# An antibody Fv against an actinomycete ATPase

The target is an ATPase from Actinomycetes, or possibly one domain of it.

Target sequence: MAHIAVIGERARVEGWALGGALAVPADDPDEVRAAWHALDDDVSVVVLTPAAARCLEEERERHPDAVLIVVTPP

The binder is an antibody Fv with a heavy chain (HC) and a light chain (LC).

Starting design: VH: QVQLVQSGAEVKKPGSSVKVSCKASGYTLDESGVNWVRQAPGQGLEYLGIILVWYDITNYNEKFKGRVTITADKSTSTAYMELSSLRSEDTAVYYCARVNEDSDDPEALPEVWGQGTMVTVSS VL: DVVMTQSPLSLPVTLGQPASISCRSSQSVELLNGFEQLYWFQQRPGQSPRRLIYQASNRASGVPDRFSGSGSGTDFTLKISRVEAEDVGVYYCMQVFRGPQTFGQGTKLEIK

Co-folded model of the target and the binder:
């Protein structure tokens, strides 16, 4: 089962979760990494804010084929 | 002034398809998703799926077993939902909705729902 | 699918009195330390739905402060501190924790 998750600073992600995506607010690097590692295996698309994407450089490389990762504009 | 304007009511026969449009007025479709939800007469809400228009990424409720297709046309700021192999239980009002985000941005657009499109499936 | 069960399904309330609506999920909808993937929507008669509460307890923009949400894990509550005439309608909870996203059956609030 495919699902979409959105990770990033609270002000940018809290509105995404109108039924369509799992919104995960994370305001600092430790929260971002925790959010990434808490995602279930039913997540096939992860949308990251630019700040969240910068925190996850290593994690993004470890999942090149299993999860589609997109980064929102600045 | 920001609106989602949906196409008009439709009457369809079982086995046919319907394509409902959802046009943004007062803004252009952006990185936020367009969700689709339906409501059978006298019943509750049921989630259909979402399109992330900027990325052309979709996610569907698997209950519909590939009968639903959600698309968008950025040039006309219009999202579409097509439901095929229609059955009588698909009779419902279909809504599109834009997610409200980023309350700190003075340019942030509000949450908006389309007015709904009644689709009636009858022989 | 995650099943969302609301109670009551019909809620007659005297104008000016409080109202409380329960929503229970068949499994936890909590992600990370209290991030509940639980939403509340209001649908007034003849209108499209609107979001009231996101992530269990946060009021959406433009929602009056007489609406509040609480709960965690599997048990959630929407409260209206003093019901007004404009609050008539059907209220739905929804989980976004696990696909497919699912709604409760709805609670019809009426003024008595």
């Amino acid at each position: 089962m495919a699902h979409i998750a959105v990770i990033g600073e609270r002000a940018r992600v809290e509105g995404w979760a109108l039924g369509g995506a799992l919104a995960v607010p994370a305001d600092d690097p430790d929260e971002v990494r925790a959010a990434w590692h808490a995602l279930d295996d039913d997540v096939s698309v992860v949308v990251l804010t630019p700040a969240a994407a910068r925190c996850l450089e290593e994690e993004r490389e470890r999942h090149p084929d299993a999860v589609l990762i997109v980064v929102t504009p600045p | 002034q920001v609106q989602l304007v949906q196409s008009g009511a439709e009457v369809k026969k079982p086995g046919s398809s319907v394509k409902v449009s959802c046009k943004a007025s007062g803004y252009t479709l952006d990185e936020s998703g367009v969700n689709w939800v339906r409501q059978a007469p006298g019943q509750g809400l049921e989630y259909l799926g979402i399109i992330l228009v900027w990325y052309d990424i979709t996610n569907y409720n698997e209950k519909f077993k590939g009968r639903v297709t959600i698309t968008a046309d950025k040039s006309t700021s219009t999202a579409y939902m097509e439901l095929s192999s229609l059955r009588s239980e698909d009779t419902a009002v279909y809504y599109c909705a834009r997610v409200n985000e980023d309350s700190d941005d003075p340019e942030a657009l509000p949450e908006v729902w389309g007015q709904g499109t009644m689709v009636t499936v009858s022989s | 699918d995650v099943v969302m069960t609301q109670s009551p399904l019909s809620l007659p309330v005297t104008l000016g009195q409080p109202a409380s609506i329960s929503c229970r999920s068949s499994q936890s909808v909590e992600l990370l330390n209290g991030f509940e993937q639980l939403y509340w929507f209001q649908q007034r008669p003849g209108q499209s739905p609107r979001r009231l509460i996101y992530q269990a307890s946060n009021r959406a923009s433009g929602v009056p402060d007489r609406f509040s949400g609480s709960g965690s894990g599997t048990d959630f509550t929407l409260k209206i501190s003093r019901v007004e005439a404009e609050d008539v309608g059907v209220y739905y909870c929804m989980q976004v924790f696990r696909g497919p996203q699912t709604f409760g059956q709805g609670t019809k609030l009426e003024i008595k």

The site centres on a target loop running from A17 to A21, with a leucine at 18 and glycines at 19 and 20. Around it lie a helical stretch carrying R10 and E14, strands bearing I4, V45, L68 and V70, and both ends of the target chain.

Binder residues are marked HC or LC, and unmarked residues belong to the target. Numbering is sequential along each chain and follows no antibody scheme. All structures and binding effects here are model predictions, and experiments might show otherwise. Each mutant is compared with its parent, the best design up to that point.

## The target helix and L18

The first mutant is HC V99->N/D104->E, in CDR-H3. The valine rests against W16 and L18, and the aspartate against A11. The pair is predicted to strengthen binding, and this mutant becomes the parent. HC N99 lies against G15 and W16, while HC E104 stays on A11. Between them, HC N100 gains a hydrogen bond to E14 and HC S103 a main-chain bond to A11. The loop probably sits better along the helix, though neither mutation can be credited alone.

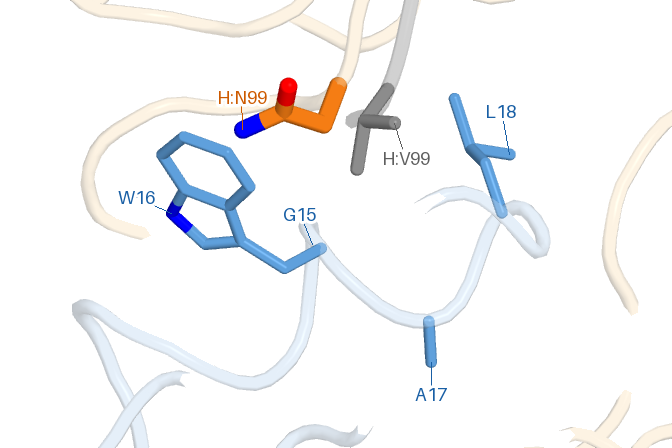
HC V99->N beside G15, W16, A17 and L18, with the old side chain gray, the new one orange and target residues blue. Throughout, dashed lines are the polar contacts of just the one model drawn; a bond that most other predictions lack is treated as absent in the text.

In HC S103->Q/LC G99->L, the serine being replaced bonds to E14 and the A11 backbone, and the glycine only grazes M1, H3 and D42. The mutant is modelled as a worse binder than the parent. Glutamine keeps the backbone bond but not the one to E14. Leucine reaches H3, G20 and L22, while HC E111 leaves L18 and LC L31 and LC Q37 leave L22. The added bulk may displace its neighbours.

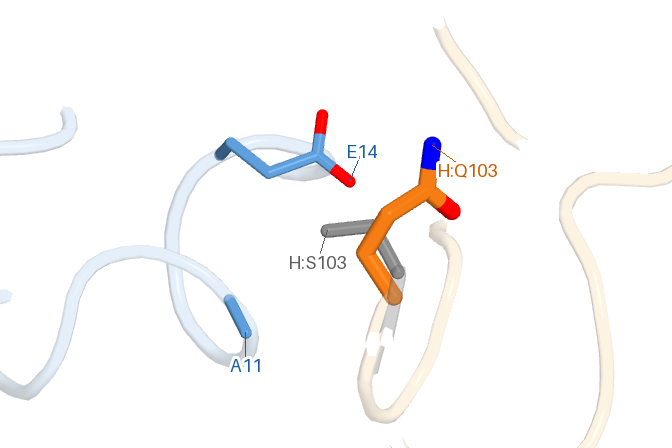
HC S103->Q with target residues A11 and E14.

HC E111->M/LC M94->H alters residues that touch L18 and G19, respectively. The combination reduces predicted binding. Both new side chains contact L18, but E14 loses its hydrogen bond from HC N100 and its salt bridge with LC R51. Repacking around the leucine may disturb the polar contacts nearby.

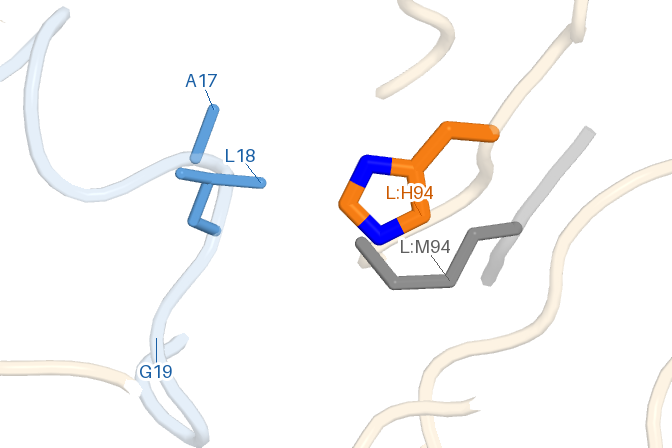
LC M94->H beside A17, L18 and G19.

HC Y55->Q/S103->V replaces a tyrosine that lies on V70 and bonds to the V71 backbone, along with the serine that bonds to A11 and E14. With both in place, computed affinity roughly holds, and the parent is kept. Glutamine still touches V70, and valine retains the main-chain bond to A11. Polar contacts to V71 and E14 disappear, perhaps offset by new packing of HC W54 against W16 and V70.

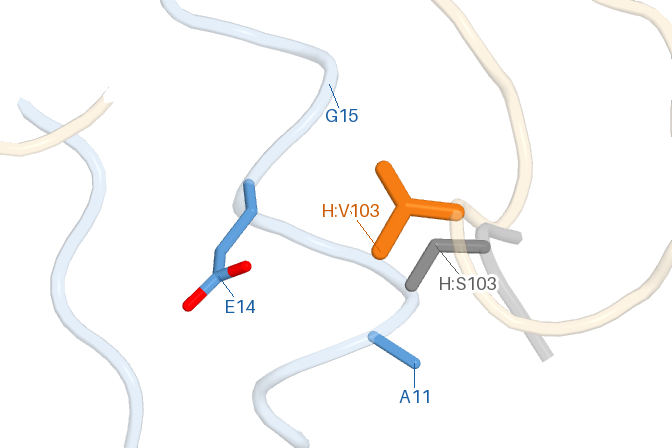
HC S103->V next to A11, E14 and G15.

## P73, the strands and the central loop

HC E31->D shortens a CDR-H1 side chain that leans on P73. It leaves predicted binding about as it is and is not carried forward. Aspartate makes the same contact with the same charge, so the extra methylene seems to matter little.

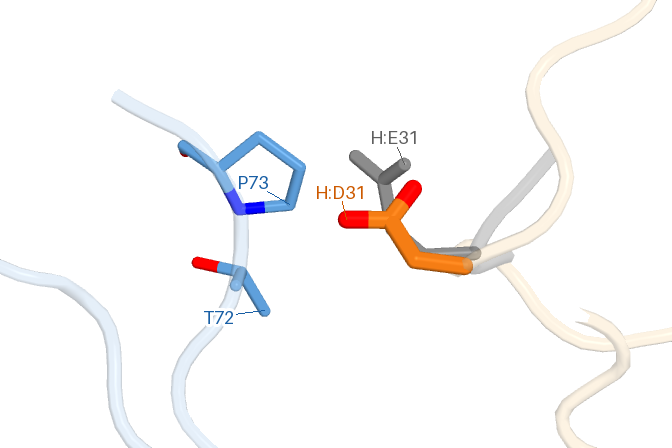
HC E31->D near T72 and P73.

HC N59->S/LC V96->K changes an asparagine that touches I4 and a valine that sits against G19 and A21, its backbone bonded to H3. This mutant is predicted to be a far worse binder than the parent. No reliable bound structure emerges, so its contacts are unknown. A long, charged lysine may fit poorly against the central loop, but the serine could also be responsible.

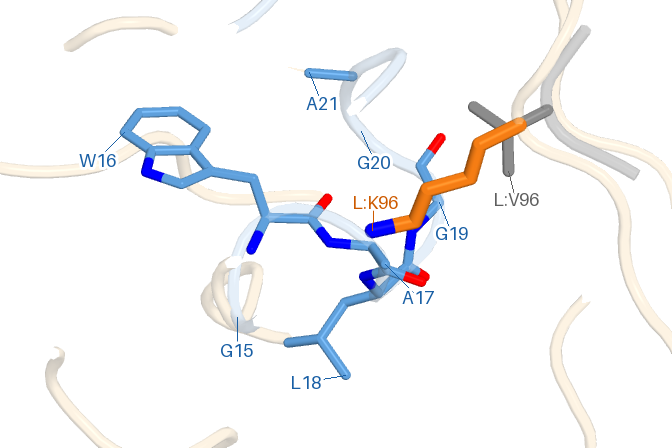
LC V96->K laid onto the parent's pose, with target residues G15 through A21.

In HC I57->F/LC F35->I, the original isoleucine covers V45 and L68, and the phenylalanine meets P25. The exchange sharply reduces modelled binding. Here too the complex cannot be placed with confidence. Both positions remain hydrophobic, which suggests that shape matters at one or both.

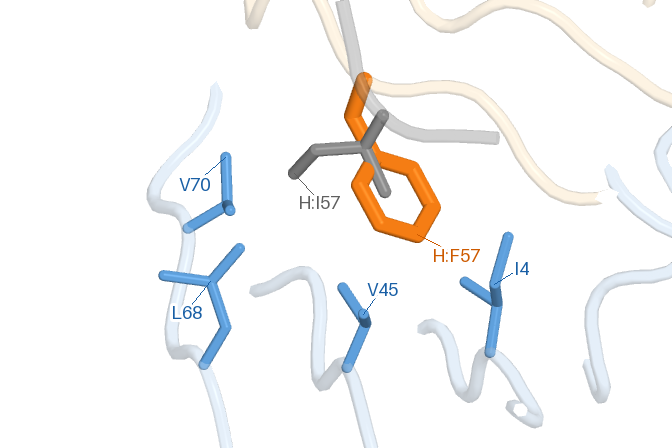
HC I57->F with I4, V45, L68 and V70.

## R10, the amino terminus and the glycine pair

LC N58->Y changes a CDR-L2 residue with no lasting hold on the target. With tyrosine there, predicted affinity rises, and the mutant becomes the parent. The new side chain lies against R10. An aromatic ring suits the flat, positively charged group of arginine, and its greater reach probably supplies a contact that asparagine cannot.

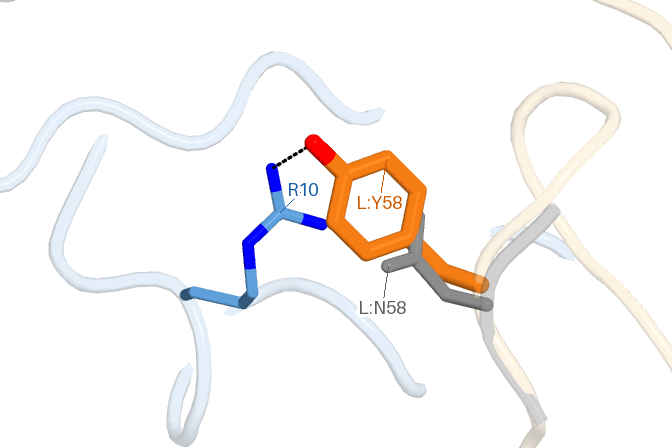
LC N58->Y and target residue R10.

LC G99->D adds a side chain where glycine only brushes M1. It leaves computed binding essentially unchanged, so the parent stays. Aspartate touches A2 and H3, and LC F97 gains a main-chain bond to A2. Contacts with L18, P25 and A38 are lost elsewhere, and the gains and losses may cancel.

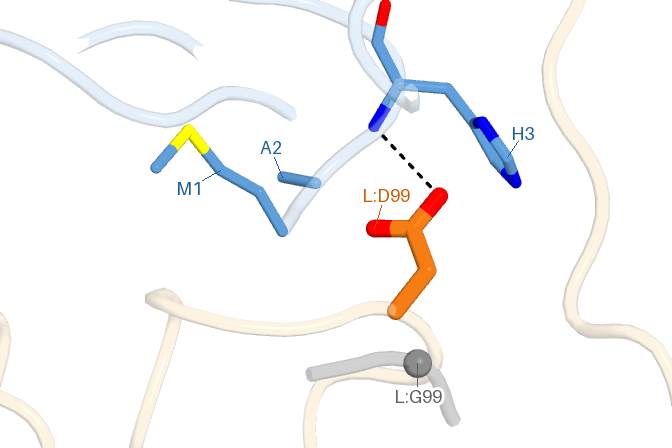
LC G99->D beside M1, A2 and H3.

HC N59->V/LC R98->Y replaces an asparagine that touches I4 and bonds to the G20 backbone, and an arginine that forms a salt bridge with D40. The mutant is expected to bind far worse than the parent. Valine contacts H3 and I4 without the hydrogen bond, and tyrosine merely skims M1. HC Y47 also loses its bond to G20, and HC I50 its packing there. Either the missing salt bridge or the looser grip on G20 could account for the drop.

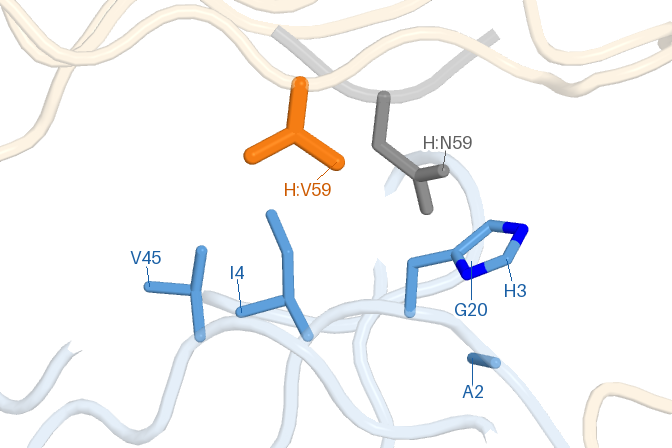
HC N59->V among A2, H3, I4, G20 and V45.

HC I50->S puts a small polar residue in place of an isoleucine that rests on G20. The mutation reduces predicted binding. Serine bonds to the G19 backbone, HC Y47 shifts its bond from G20 to G19, and HC L52 leaves I4. Because glycine has no side chain, the binder probably needs to supply the bulk here, and a new hydrogen bond does not appear to compensate.

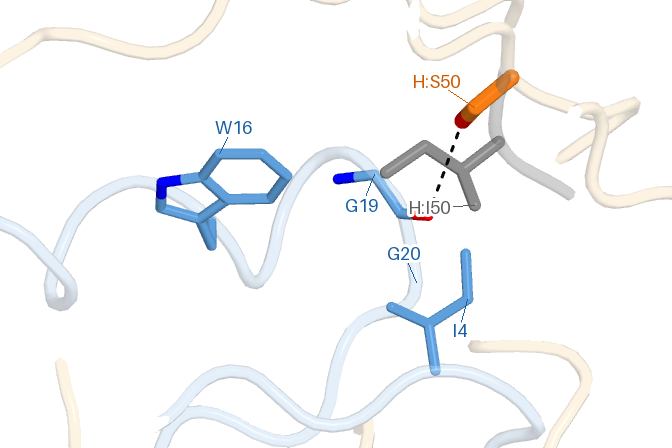
HC I50->S with I4, W16, G19 and G20.

LC G99->Y returns to the glycine that lightly touches M1. When tyrosine goes in, modelled affinity falls. The new residue contacts H3 and L22 and bonds to the backbones of I4 and G20, but CDR-L1 loses packing against L22 and A38. As with leucine, a large side chain seems to win its contacts at its neighbours' expense, whereas the smaller aspartate is tolerated.

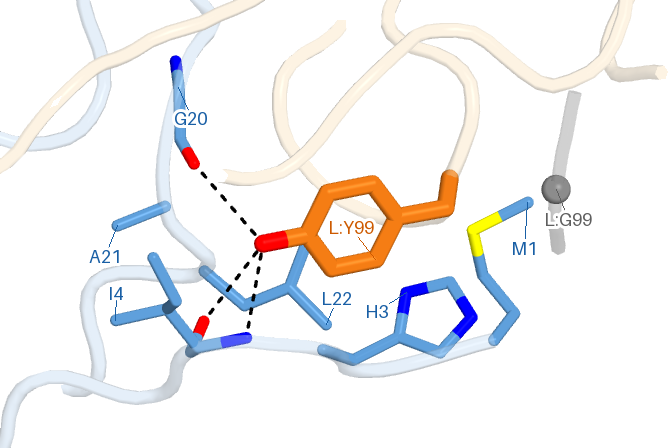
LC G99->Y among M1, H3, I4, G20, A21 and L22.

## E14, the carboxyl terminus and the loop's flanks

HC N100->L replaces the asparagine that hydrogen-bonds to E14. It leaves predicted binding much the same and is not retained. Leucine scarcely reaches E14 and G15, and HC D102 comes away from R12. The hydrogen bond apparently contributes little, perhaps because water can serve the glutamate equally well.

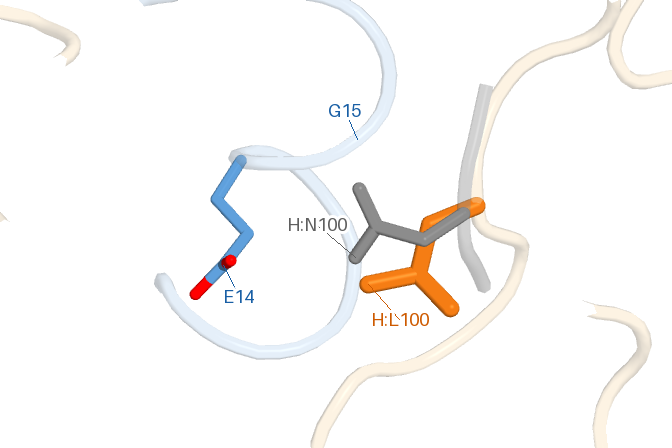
HC N100->L near E14 and G15.

HC E31->I/LC N33->F puts hydrophobic residues at positions touching P73 and A38, respectively. The mutant is computed to be about as good a binder as the parent, which is kept. Isoleucine stays on P73, while phenylalanine finds no stable partner. Extra nonpolar surface seems to offer little unless it is buried.

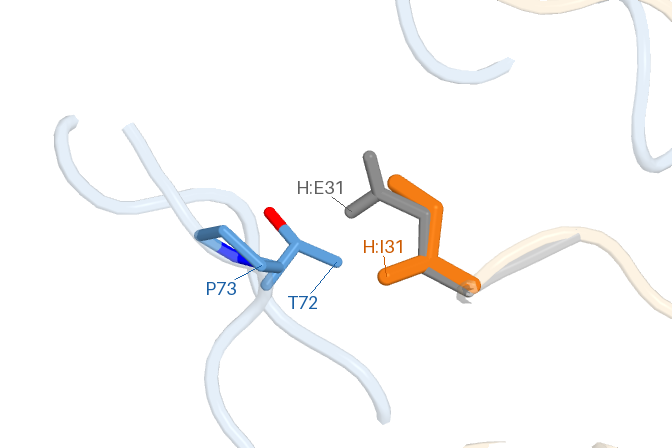
HC E31->I beside T72 and P73.

HC Y55->W/N100->R changes the tyrosine that touches V70 and bonds to V71, together with the asparagine bonded to E14. The pair boosts predicted binding and gives a new parent. Tryptophan gives up the hydrogen bond but spreads across V47, V70, V71 and T72, whereas arginine makes only glancing contact with E14 and G15. The broader packing is the likelier cause, although no mutant separates the two.

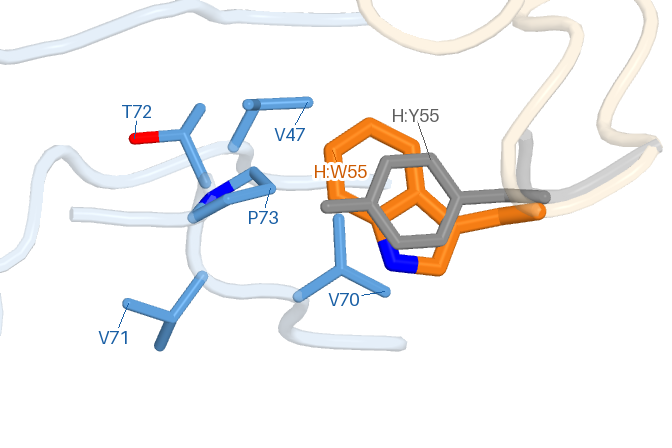
HC Y55->W with V47, V70, V71, T72 and P73.

HC N99->V/LC V96->N restores the starting valine where asparagine touches W16, and replaces the light-chain valine lying on G19. With these mutations, expected affinity falls steeply. HC V99 contacts G15 and W16, and LC N96 bonds to the A21 backbone instead of covering G19. Both mutants with a polar residue at LC 96 fare badly, suggesting a need for nonpolar packing there, but the heavy-chain reversion may contribute.

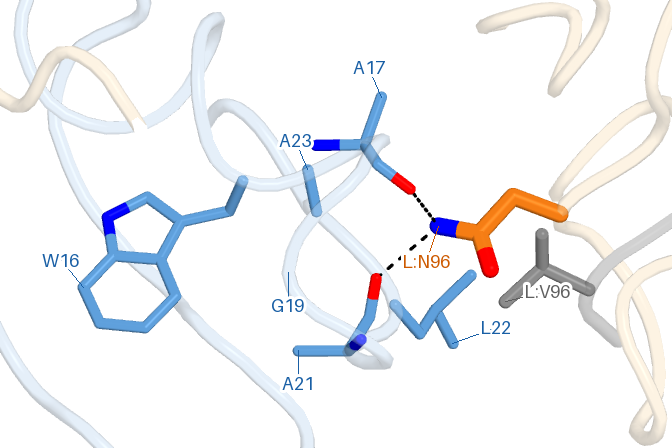
LC V96->N among W16, A17, G19, A21, L22 and A23.

## The interface as a whole

The best design carries HC Y55->W/V99->N/N100->R/D104->E and LC N58->Y. It is predicted to bind far better than the start, and its interface is modelled with confidence.

Final design: VH: QVQLVQSGAEVKKPGSSVKVSCKASGYTLDESGVNWVRQAPGQGLEYLGIILVWWDITNYNEKFKGRVTITADKSTSTAYMELSSLRSEDTAVYYCARNREDSEDPEALPEVWGQGTMVTVSS VL: DVVMTQSPLSLPVTLGQPASISCRSSQSVELLNGFEQLYWFQQRPGQSPRRLIYQASYRASGVPDRFSGSGSGTDFTLKISRVEAEDVGVYYCMQVFRGPQTFGQGTKLEIK

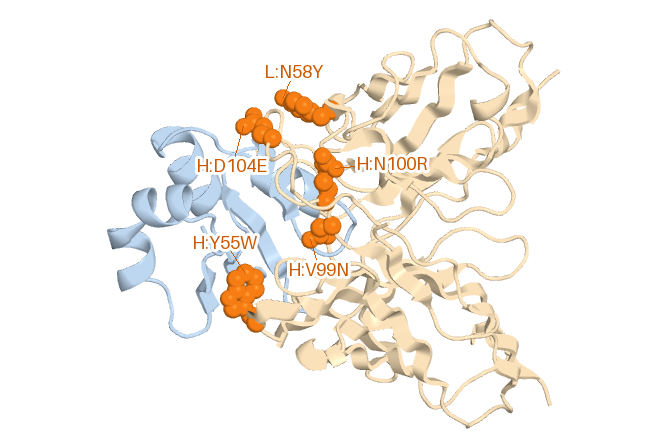
The whole final complex, with the target pale blue, the binder pale orange and side chains that differ from the start as orange spheres.

The predictions favor a close fit around the target's central loop. Nonpolar HC I50, LC M94 and LC V96 cover G19 and G20, while HC N35, HC Y47 and LC Q101 bond to their backbone and LC Y39 and LC F41 meet L18. On the flanks, they favor aromatic rings: tyrosine at LC 58 against R10, and probably tryptophan at HC 55 over the strands. Along the helix, HC N99 and HC E104 are favored as a pair.

The evidence from double mutants is less direct, but it supports keeping aliphatic HC I57, aromatic LC F35, hydrogen-bonding HC N59 and the positive charge of LC R98 opposite D40. HC 31 and HC 100 appear tolerant of quite different side chains. The changes to avoid are a small polar residue at HC 50, bulk at LC 99 and probably polarity at LC 96, even where the replacement makes a hydrogen bond of its own.